Scientist: How does an antibody hold a mostly helical surface where leucines and valines lie among charged side chains? It has to cover the greasy parts without stranding a charge away from water. The target is the tellurite resistance protein TerB from Dyadobacter, and the binder is an antibody Fv.

Target: MKHSNLFAYVELSKFVEGLTLDPNRCRADLLSMHAYFKIIPSRMFSDKLAPEWDDLCNTVTRSGIAYDDEGRVMMNAVKNTIGQMSKDECLEIAERIVLLKQKVDDEF

Starting Fv: VH: QVQLVQSGAEVKKPGASVKVSCKASGFIFLIFAIHWVRQAPGQGLEWMGYIGLNDGYTKYNEKFKGKATMTSDTSASTAYMELSSLRSDDTAVYYCARLLLIKGPGNYWGQGTTVTVSS VL: DIVMTQSPSTLSASVGDRVTITCKASQSIGSRLAWYQQKPGKAPKLLISDASTLQSGVPSRFSGSGSGTEFTLTISSLQPDDFATYFCQQYGSSSVTFGQGTKLEIK

Co-folded model of the target and the binder:
Amino acid sequence: MKHSNLFAYVELSKFVEGLTLDPNRCRADLLSMHAYFKIIPSRMFSDKLAPEWDDLCNTVTRSGIAYDDEGRVMMNAVKNTIGQMSKDECLEIAERIVLLKQKVDDEF
Amino acid sequence: QVQLVQSGAEVKKPGASVKVSCKASGFIFLIFAIHWVRQAPGQGLEWMGYIGLNDGYTKYNEKFKGKATMTSDTSASTAYMELSSLRSDDTAVYYCARLLLIKGPGNYWGQGTTVTVSS
Amino acid sequence: DIVMTQSPSTLSASVGDRVTITCKASQSIGSRLAWYQQKPGKAPKLLISDASTLQSGVPSRFSGSGSGTEFTLTISSLQPDDFATYFCQQYGSSSVTFGQGTKLEIK
């Protein structure tokens, strides 16, 4: 069975370092750290944990790309999605990331 | 506000088992981990492990594997911890808590459940 | 497991004193250390997270410092309410460990 590799371990740890589990701060933290959803491919996770990362990524891209009045990309799908989430939804996403990081740590 | 409310005190004989409950309430309770911590009389705090309320994922302190069994009921927002084959040295206060794992506002502790094992 | 060693085990002090409690980790935990206050019959109360971040509602006379393996909790001027047991907790690994505690007693 494939285990999560060191890249997933290190990068997910960096992602978590940028998060605060506070409903008043969580959106801003997720927005500042949004690139980690793209930087970490699901194949870097174990077969057991990759679906959790895929589901997280699908959730935070569900609103699609935001375009301006001239049809140009204004925000990527992650920023657009996180920006439309409630405070509670943002906290839920952050909690899921933290728990996934713990599960990756447990594999090591 | 998040609250953790535990079941009441238990008195048991050696060899019995006990199941302690921890009900979470508040808006952000469905996906966080519940930690279990014990404190024997006059002693320090000892981490027993955690369980994810949403998915039932568990991590045990090696010392308590085989002694403690953690389960959850997601629909009731409740975590459980069962202690088997009780001995007198299992006498302690057992807390459920949401402990710090990253930066953020404080954590939350249940009020504790006293388990007394006497022959 | 990361072993957390507190010193002293017991500390006698008077109201108004400045006290310092230390925790030493058996390996580096960065800044992932919390300090708790516990009074008899009560659950621990979080005072400081991330080695030095004071929690909301905690008096400013409490402060924390350190990184890596050595950490300190300082109370700049003891008040009667501060006589309690203090614990450190590391969260630098997937397993949590606590220090054995420091009982702060009135002199």

Colleague: All structures and outcomes here are computed, so experiments might disagree. Numbering is sequential along each chain, with no antibody scheme. Each mutant is compared with the parent sequence, meaning the best design so far.

Scientist: Heavy-chain Tyr50, in CDR-H2, rests against target Gln102 and hydrogen-bonds to target Asp106. Is Y50E a stronger binder, a weaker binder, or no change?

Colleague: A weaker binder, as predicted, with no reliable pose. Glutamate probably gives up the ring's packing and puts a negative charge where the aspartate had a hydrogen-bond donor.

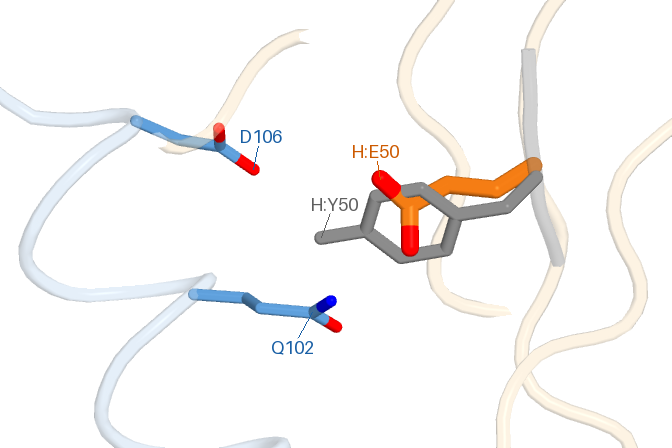
Heavy-chain Y50E laid onto the parent's pose, with the old side chain gray, the new one orange, and target Gln102 and Asp106 blue. In every panel, a dashed line is a polar contact in that particular model; the text counts only contacts that most of the models share.

Scientist: In CDR-H3, heavy-chain Lys103 hydrogen-bonds to the backbone of target Glu17 and pairs backbone to backbone with target Leu21. What happens to binding with K103V?

Colleague: Predicted binding gets far weaker, and the Fv's placement is uncertain. Valine's side chain cannot donate a hydrogen bond, and its branching may disturb the loop's backbone pairing.

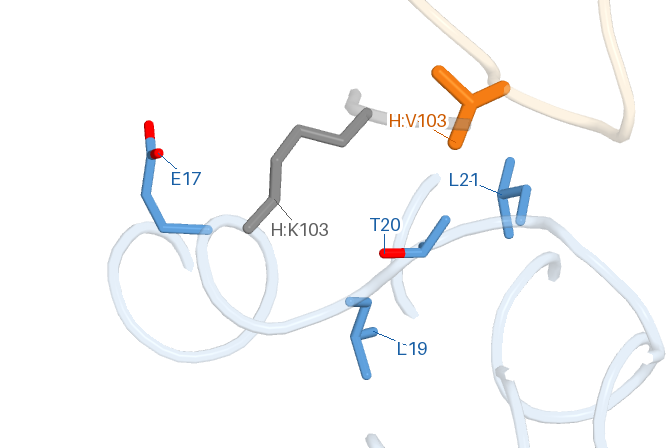
Heavy-chain K103V laid onto the parent's pose, with target Glu17, Leu19, Thr20 and Leu21.

Scientist: Heavy-chain Ile31, in CDR-H1, lies against target Glu92, Glu95 and Arg96. Evaluate the effect of I31L on affinity.

Colleague: Computed affinity decreases, and no dependable pose emerges. The residues are isomers, so shape likely matters: isoleucine may fit better against the carbon stems of those charged side chains.

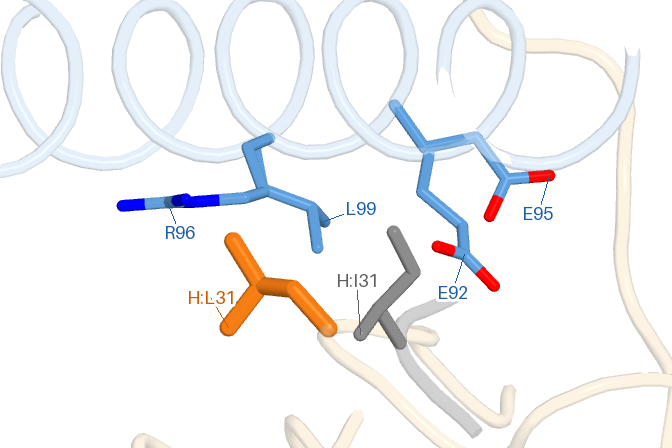
Heavy-chain I31L with target Glu92, Glu95, Arg96 and Leu99.

Scientist: Heavy-chain Asp55, in CDR-H2, forms a salt bridge with target Lys103 but sits near the like charge of target Glu52. Does D55R cost us anything?

Colleague: Yes, a great deal of predicted binding, and the geometry is unresolved. Arginine might suit the glutamate, but trading attraction to the lysine for repulsion plausibly outweighs that.

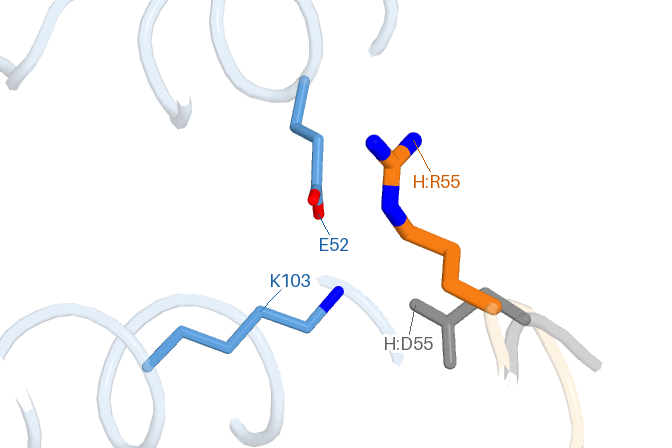
Heavy-chain D55R laid onto the parent's pose, with target Glu52 and Lys103.

Scientist: Heavy-chain Ala33, in CDR-H1, just grazes target Leu99. Predict the outcome of A33Y on complex formation.

Colleague: Complex formation is predicted to be disfavored. With no trustworthy pose, I can only infer that there is too little room for an aromatic ring.

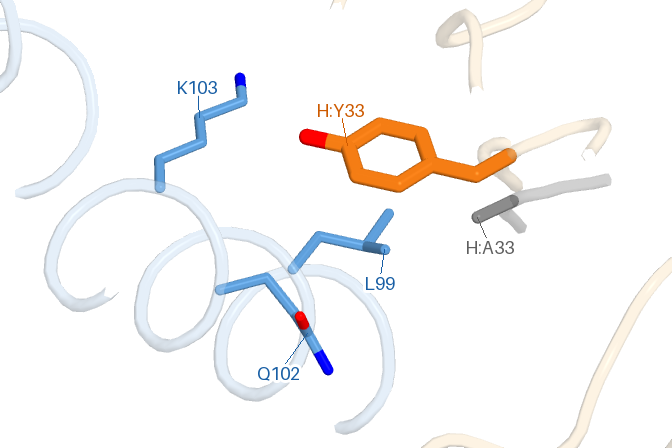
Heavy-chain A33Y with target Leu99, Gln102 and Lys103.

Scientist: Heavy-chain Arg98, in CDR-H3, makes a salt bridge with target Glu95. Sort R98D: stronger, weaker or unchanged?

Colleague: Weaker in the prediction, with the new contacts uncertain. Losing the positive partner for that glutamate is the likely cause, and aspartate may add repulsion.

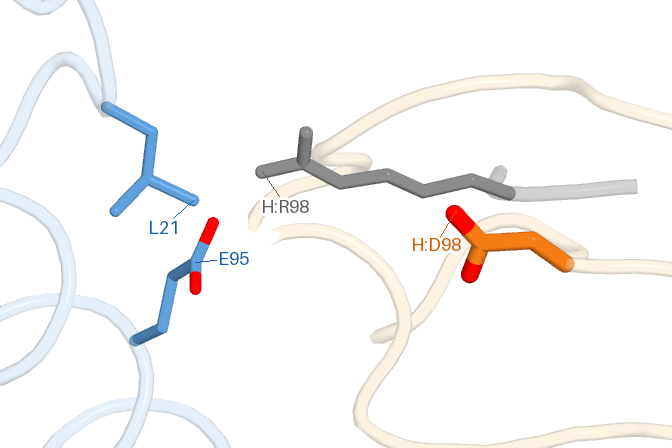
Heavy-chain R98D with target Leu21 and Glu95.

Scientist: Heavy-chain Tyr57, in CDR-H2, leans on target Lys103 and Asp106 and hydrogen-bonds to the latter. What happens if we go with Y57T?

Colleague: Modelled binding gets weaker, and the complex has no clear arrangement. Threonine keeps a hydroxyl, but probably lacks the reach and broad packing face of tyrosine.

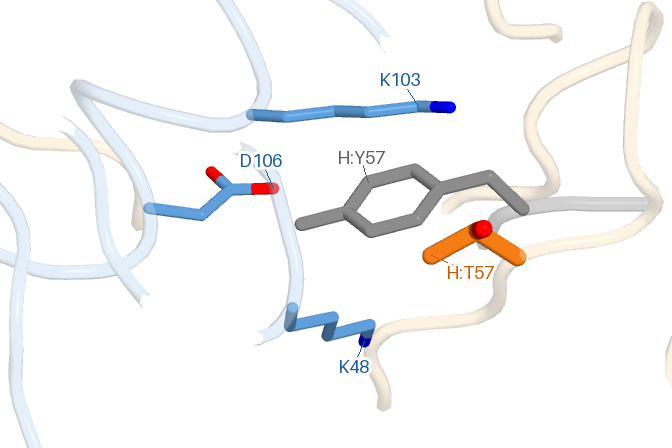
Heavy-chain Y57T with target Lys48, Lys103 and Asp106.

Scientist: Nearby in CDR-H2, heavy-chain Lys59 touches target Asp106 and forms a salt bridge with it. How does K59N affect affinity?

Colleague: Expected affinity decreases. The pose is uncertain, but asparagine is shorter and neutral, so the missing charge pair is a reasonable explanation.

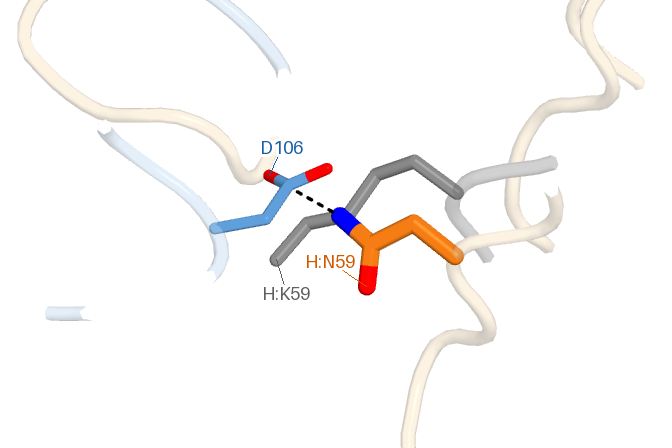
Heavy-chain K59N with target Asp106.

Scientist: Heavy-chain Pro105, in CDR-H3, sits against target Asp22. Does P105S cost us any binding?

Colleague: No, it brings a large predicted gain, and this mutant becomes the parent sequence. Serine settles against target Leu21, heavy-chain Lys103 gains a hydrogen bond to the backbone of target Leu19, and light-chain Ser94 meets target Gln102. Removing proline's backbone constraint may let the loop, and with it the Fv, seat better.

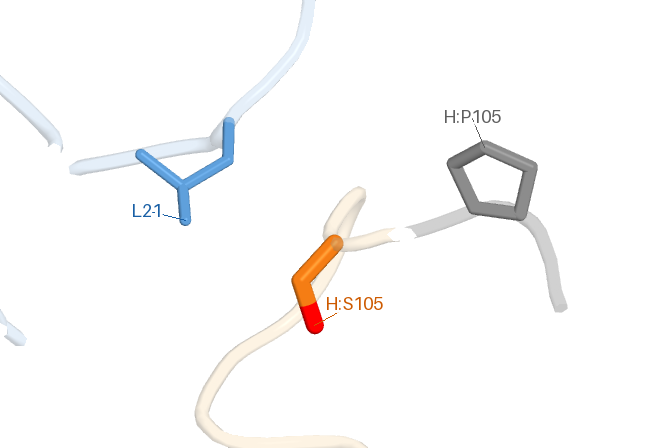
Heavy-chain P105S with target Leu21, the old binder laid onto the new pose.

Scientist: Next door, heavy-chain Gly104 brushes target Thr20 and Leu21. What do you predict for complex formation with G104K?

Colleague: It is predicted to be strongly disfavored, with no convincing pose. Glycine allows backbone angles and close approaches that lysine finds difficult, and this loop may depend on them.

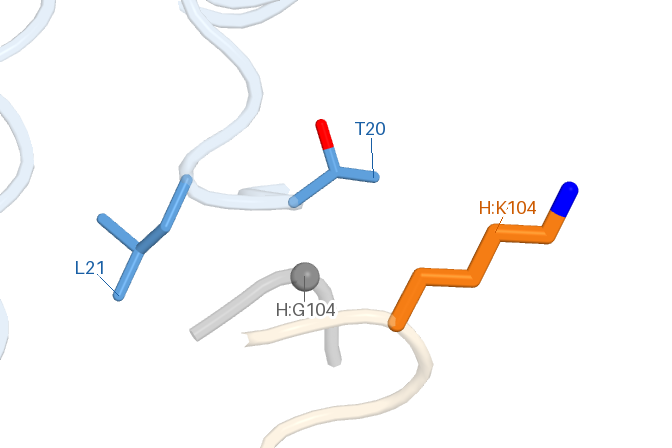
Heavy-chain G104K with target Thr20 and Leu21.

Scientist: Return to heavy-chain Arg98 and its salt bridge with target Glu95. Which bin does R98H go in: stronger, weaker or no change?

Colleague: Weaker, by prediction. Histidine makes no lasting contact with the target. It is shorter and mostly uncharged, which suggests that losing the bridge hurts even without charge reversal.

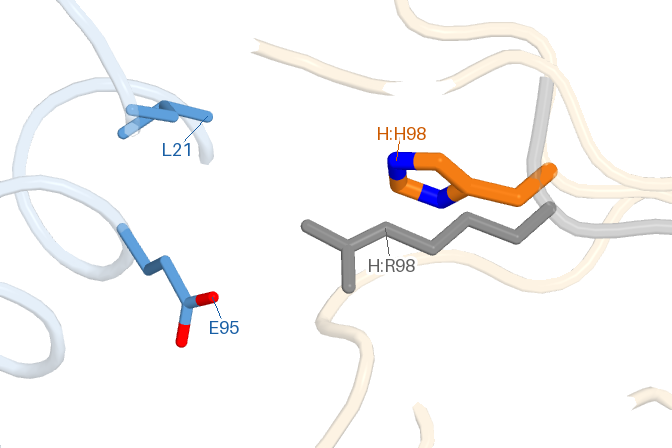
Heavy-chain R98H with target Leu21 and Glu95.

Scientist: Heavy-chain Phe32, in CDR-H1, has no persistent contact with the target. What happens to binding with F32I?

Colleague: It is predicted to improve, so F32I joins P105S in the parent sequence. Isoleucine only skims target Leu99, which hardly explains the gain. A smaller side chain might help the neighboring loops settle.

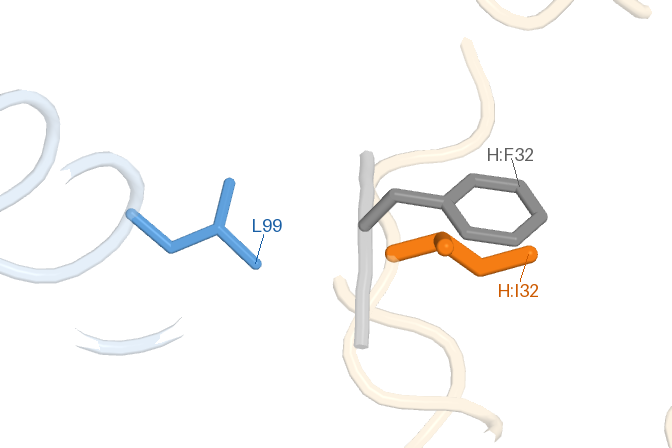
Heavy-chain F32I with target Leu99.

Scientist: Heavy-chain Ser105 now rests on target Leu21. Evaluate the effect of S105Y on affinity.

Colleague: Predicted affinity decreases sharply. Tyrosine still meets that leucine, but heavy-chain Lys103 loses its backbone pairing with it. Heavy-chain Leu101 also comes off target Val98, and heavy-chain Ile102 off target Leu19. The bulky ring seems to lever CDR-H3 out of position.

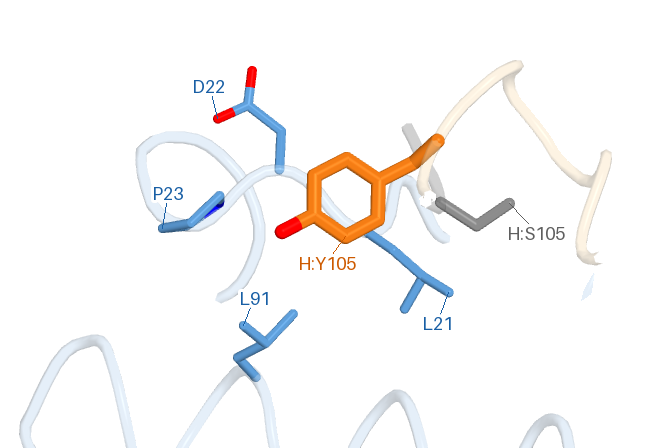
Heavy-chain S105Y with target Leu21, Asp22, Pro23 and Leu91.

Scientist: Heavy-chain Gly52, in CDR-H2, has no stable partner on the target. Is there a binding cost to G52I?

Colleague: No, it gains predicted binding and is carried into the parent sequence. Isoleucine packs against target Leu99, and heavy-chain Lys59 regains the salt bridge to target Asp106 that it had at the start, though heavy-chain Lys103 leaves target Thr20. Covering the leucine's nonpolar surface probably supplies the benefit.

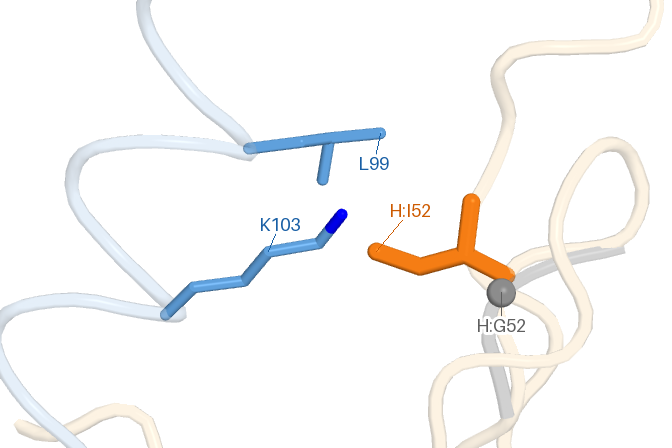
Heavy-chain G52I with target Leu99 and Lys103.

Scientist: Heavy-chain Tyr57 still lies along target Lys103 and hydrogen-bonds to target Asp106. Predict how Y57E affects complex formation.

Colleague: It is predicted to be heavily disfavored, and no reliable placement emerges. Glutamate could attract the lysine, but may repel the aspartate. Like threonine, it lacks the ring, which is probably their shared problem.

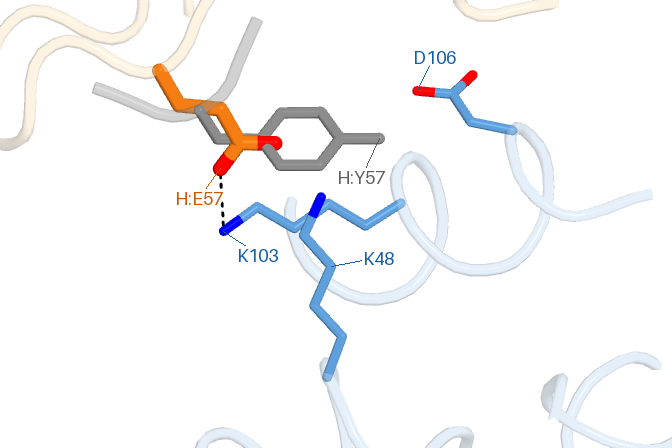
Heavy-chain Y57E with target Lys48, Lys103 and Asp106.

Scientist: Heavy-chain Gly104 still only grazes target Thr20 and Leu21. On the current parent sequence, is G104K stronger, weaker or unchanged?

Colleague: Weaker, as modelled. Lysine makes only glancing contact with target Leu21, while heavy-chain Lys103 loses its backbone bond to that residue. Heavy-chain Ile102 parts from target Val98, and light-chain Ser94 from target Gln102. This again suggests that glycine preserves the loop's shape.

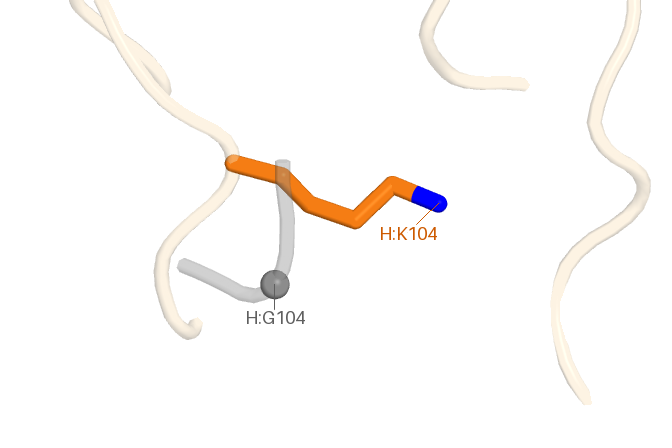
Heavy-chain G104K, the old binder laid onto the new pose, with no target residue close enough to draw.

Scientist: Heavy-chain Tyr50 now just hydrogen-bonds to target Asp106. Does Y50L cost us anything?

Colleague: Yes, predicted binding drops. Leucine finds no steady partner, and although heavy-chain Leu101 picks up target Leu21, that apparently does not compensate. Both leucine and glutamate remove the tyrosine hydroxyl, so its hydrogen bond likely matters.

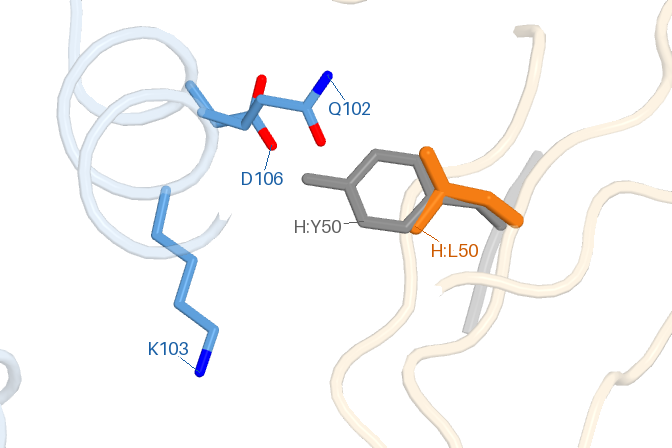
Heavy-chain Y50L with target Gln102, Lys103 and Asp106.

Scientist: Which design ranks best overall?

Colleague: The one carrying heavy-chain F32I/G52I/P105S, with the light chain unchanged. It is predicted to bind far better than the start, and its interface is modelled with confidence.

Final Fv: VH: QVQLVQSGAEVKKPGASVKVSCKASGFIFLIIAIHWVRQAPGQGLEWMGYIILNDGYTKYNEKFKGKATMTSDTSASTAYMELSSLRSDDTAVYYCARLLLIKGSGNYWGQGTTVTVSS VL: DIVMTQSPSTLSASVGDRVTITCKASQSIGSRLAWYQQKPGKAPKLLISDASTLQSGVPSRFSGSGSGTEFTLTISSLQPDDFATYFCQQYGSSSVTFGQGTKLEIK

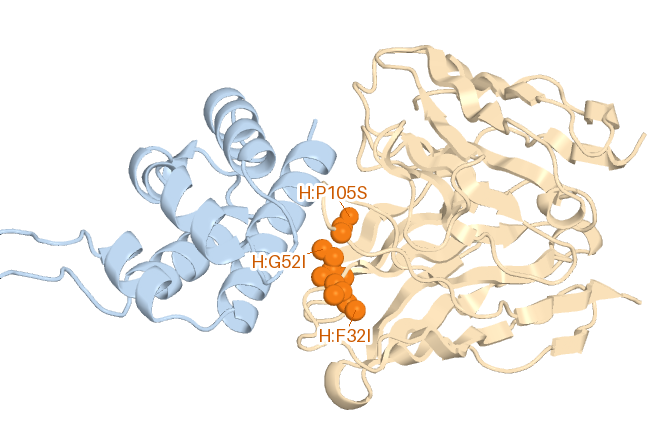
The whole final complex, with the target pale blue, the binder pale orange, and the side chains that differ from the start as orange spheres.

Scientist: So what does this target want from a binder?

Colleague: The predictions favor aliphatic side chains over its nonpolar patches: heavy-chain Ile52 on target Leu99, heavy-chain Leu101 on target Val98, and heavy-chain Ile102 among target Leu19, Leu21 and Val98. Heavy-chain Ile28, Phe29 and Ile31 line the target helix from Asp88 to Arg96, and isoleucine is preferred to phenylalanine at heavy-chain position 32.

Around that packing, they favor matched polar partners. Heavy-chain Arg98 pairs with target Glu95, heavy-chain Asp55 with target Lys103, and light-chain Arg32 with target Glu17. Target Asp106 draws on heavy-chain Tyr50, Tyr57 and Lys59 and on light-chain Ser94. Some of these roles, including the light-chain ones, rest on modelled contacts alone, since no mutant tests them.

In CDR-H3, they favor heavy-chain Lys103 followed by the small Gly104 and Ser105, which appear to let the backbone lie against target Leu21. They argue against reversing or removing the salt-bridge charges, replacing the CDR-H2 tyrosines that meet the target, and, on the heavy chain, leucine at 31, proline at 105, or bulky side chains at 33, 104 and 105.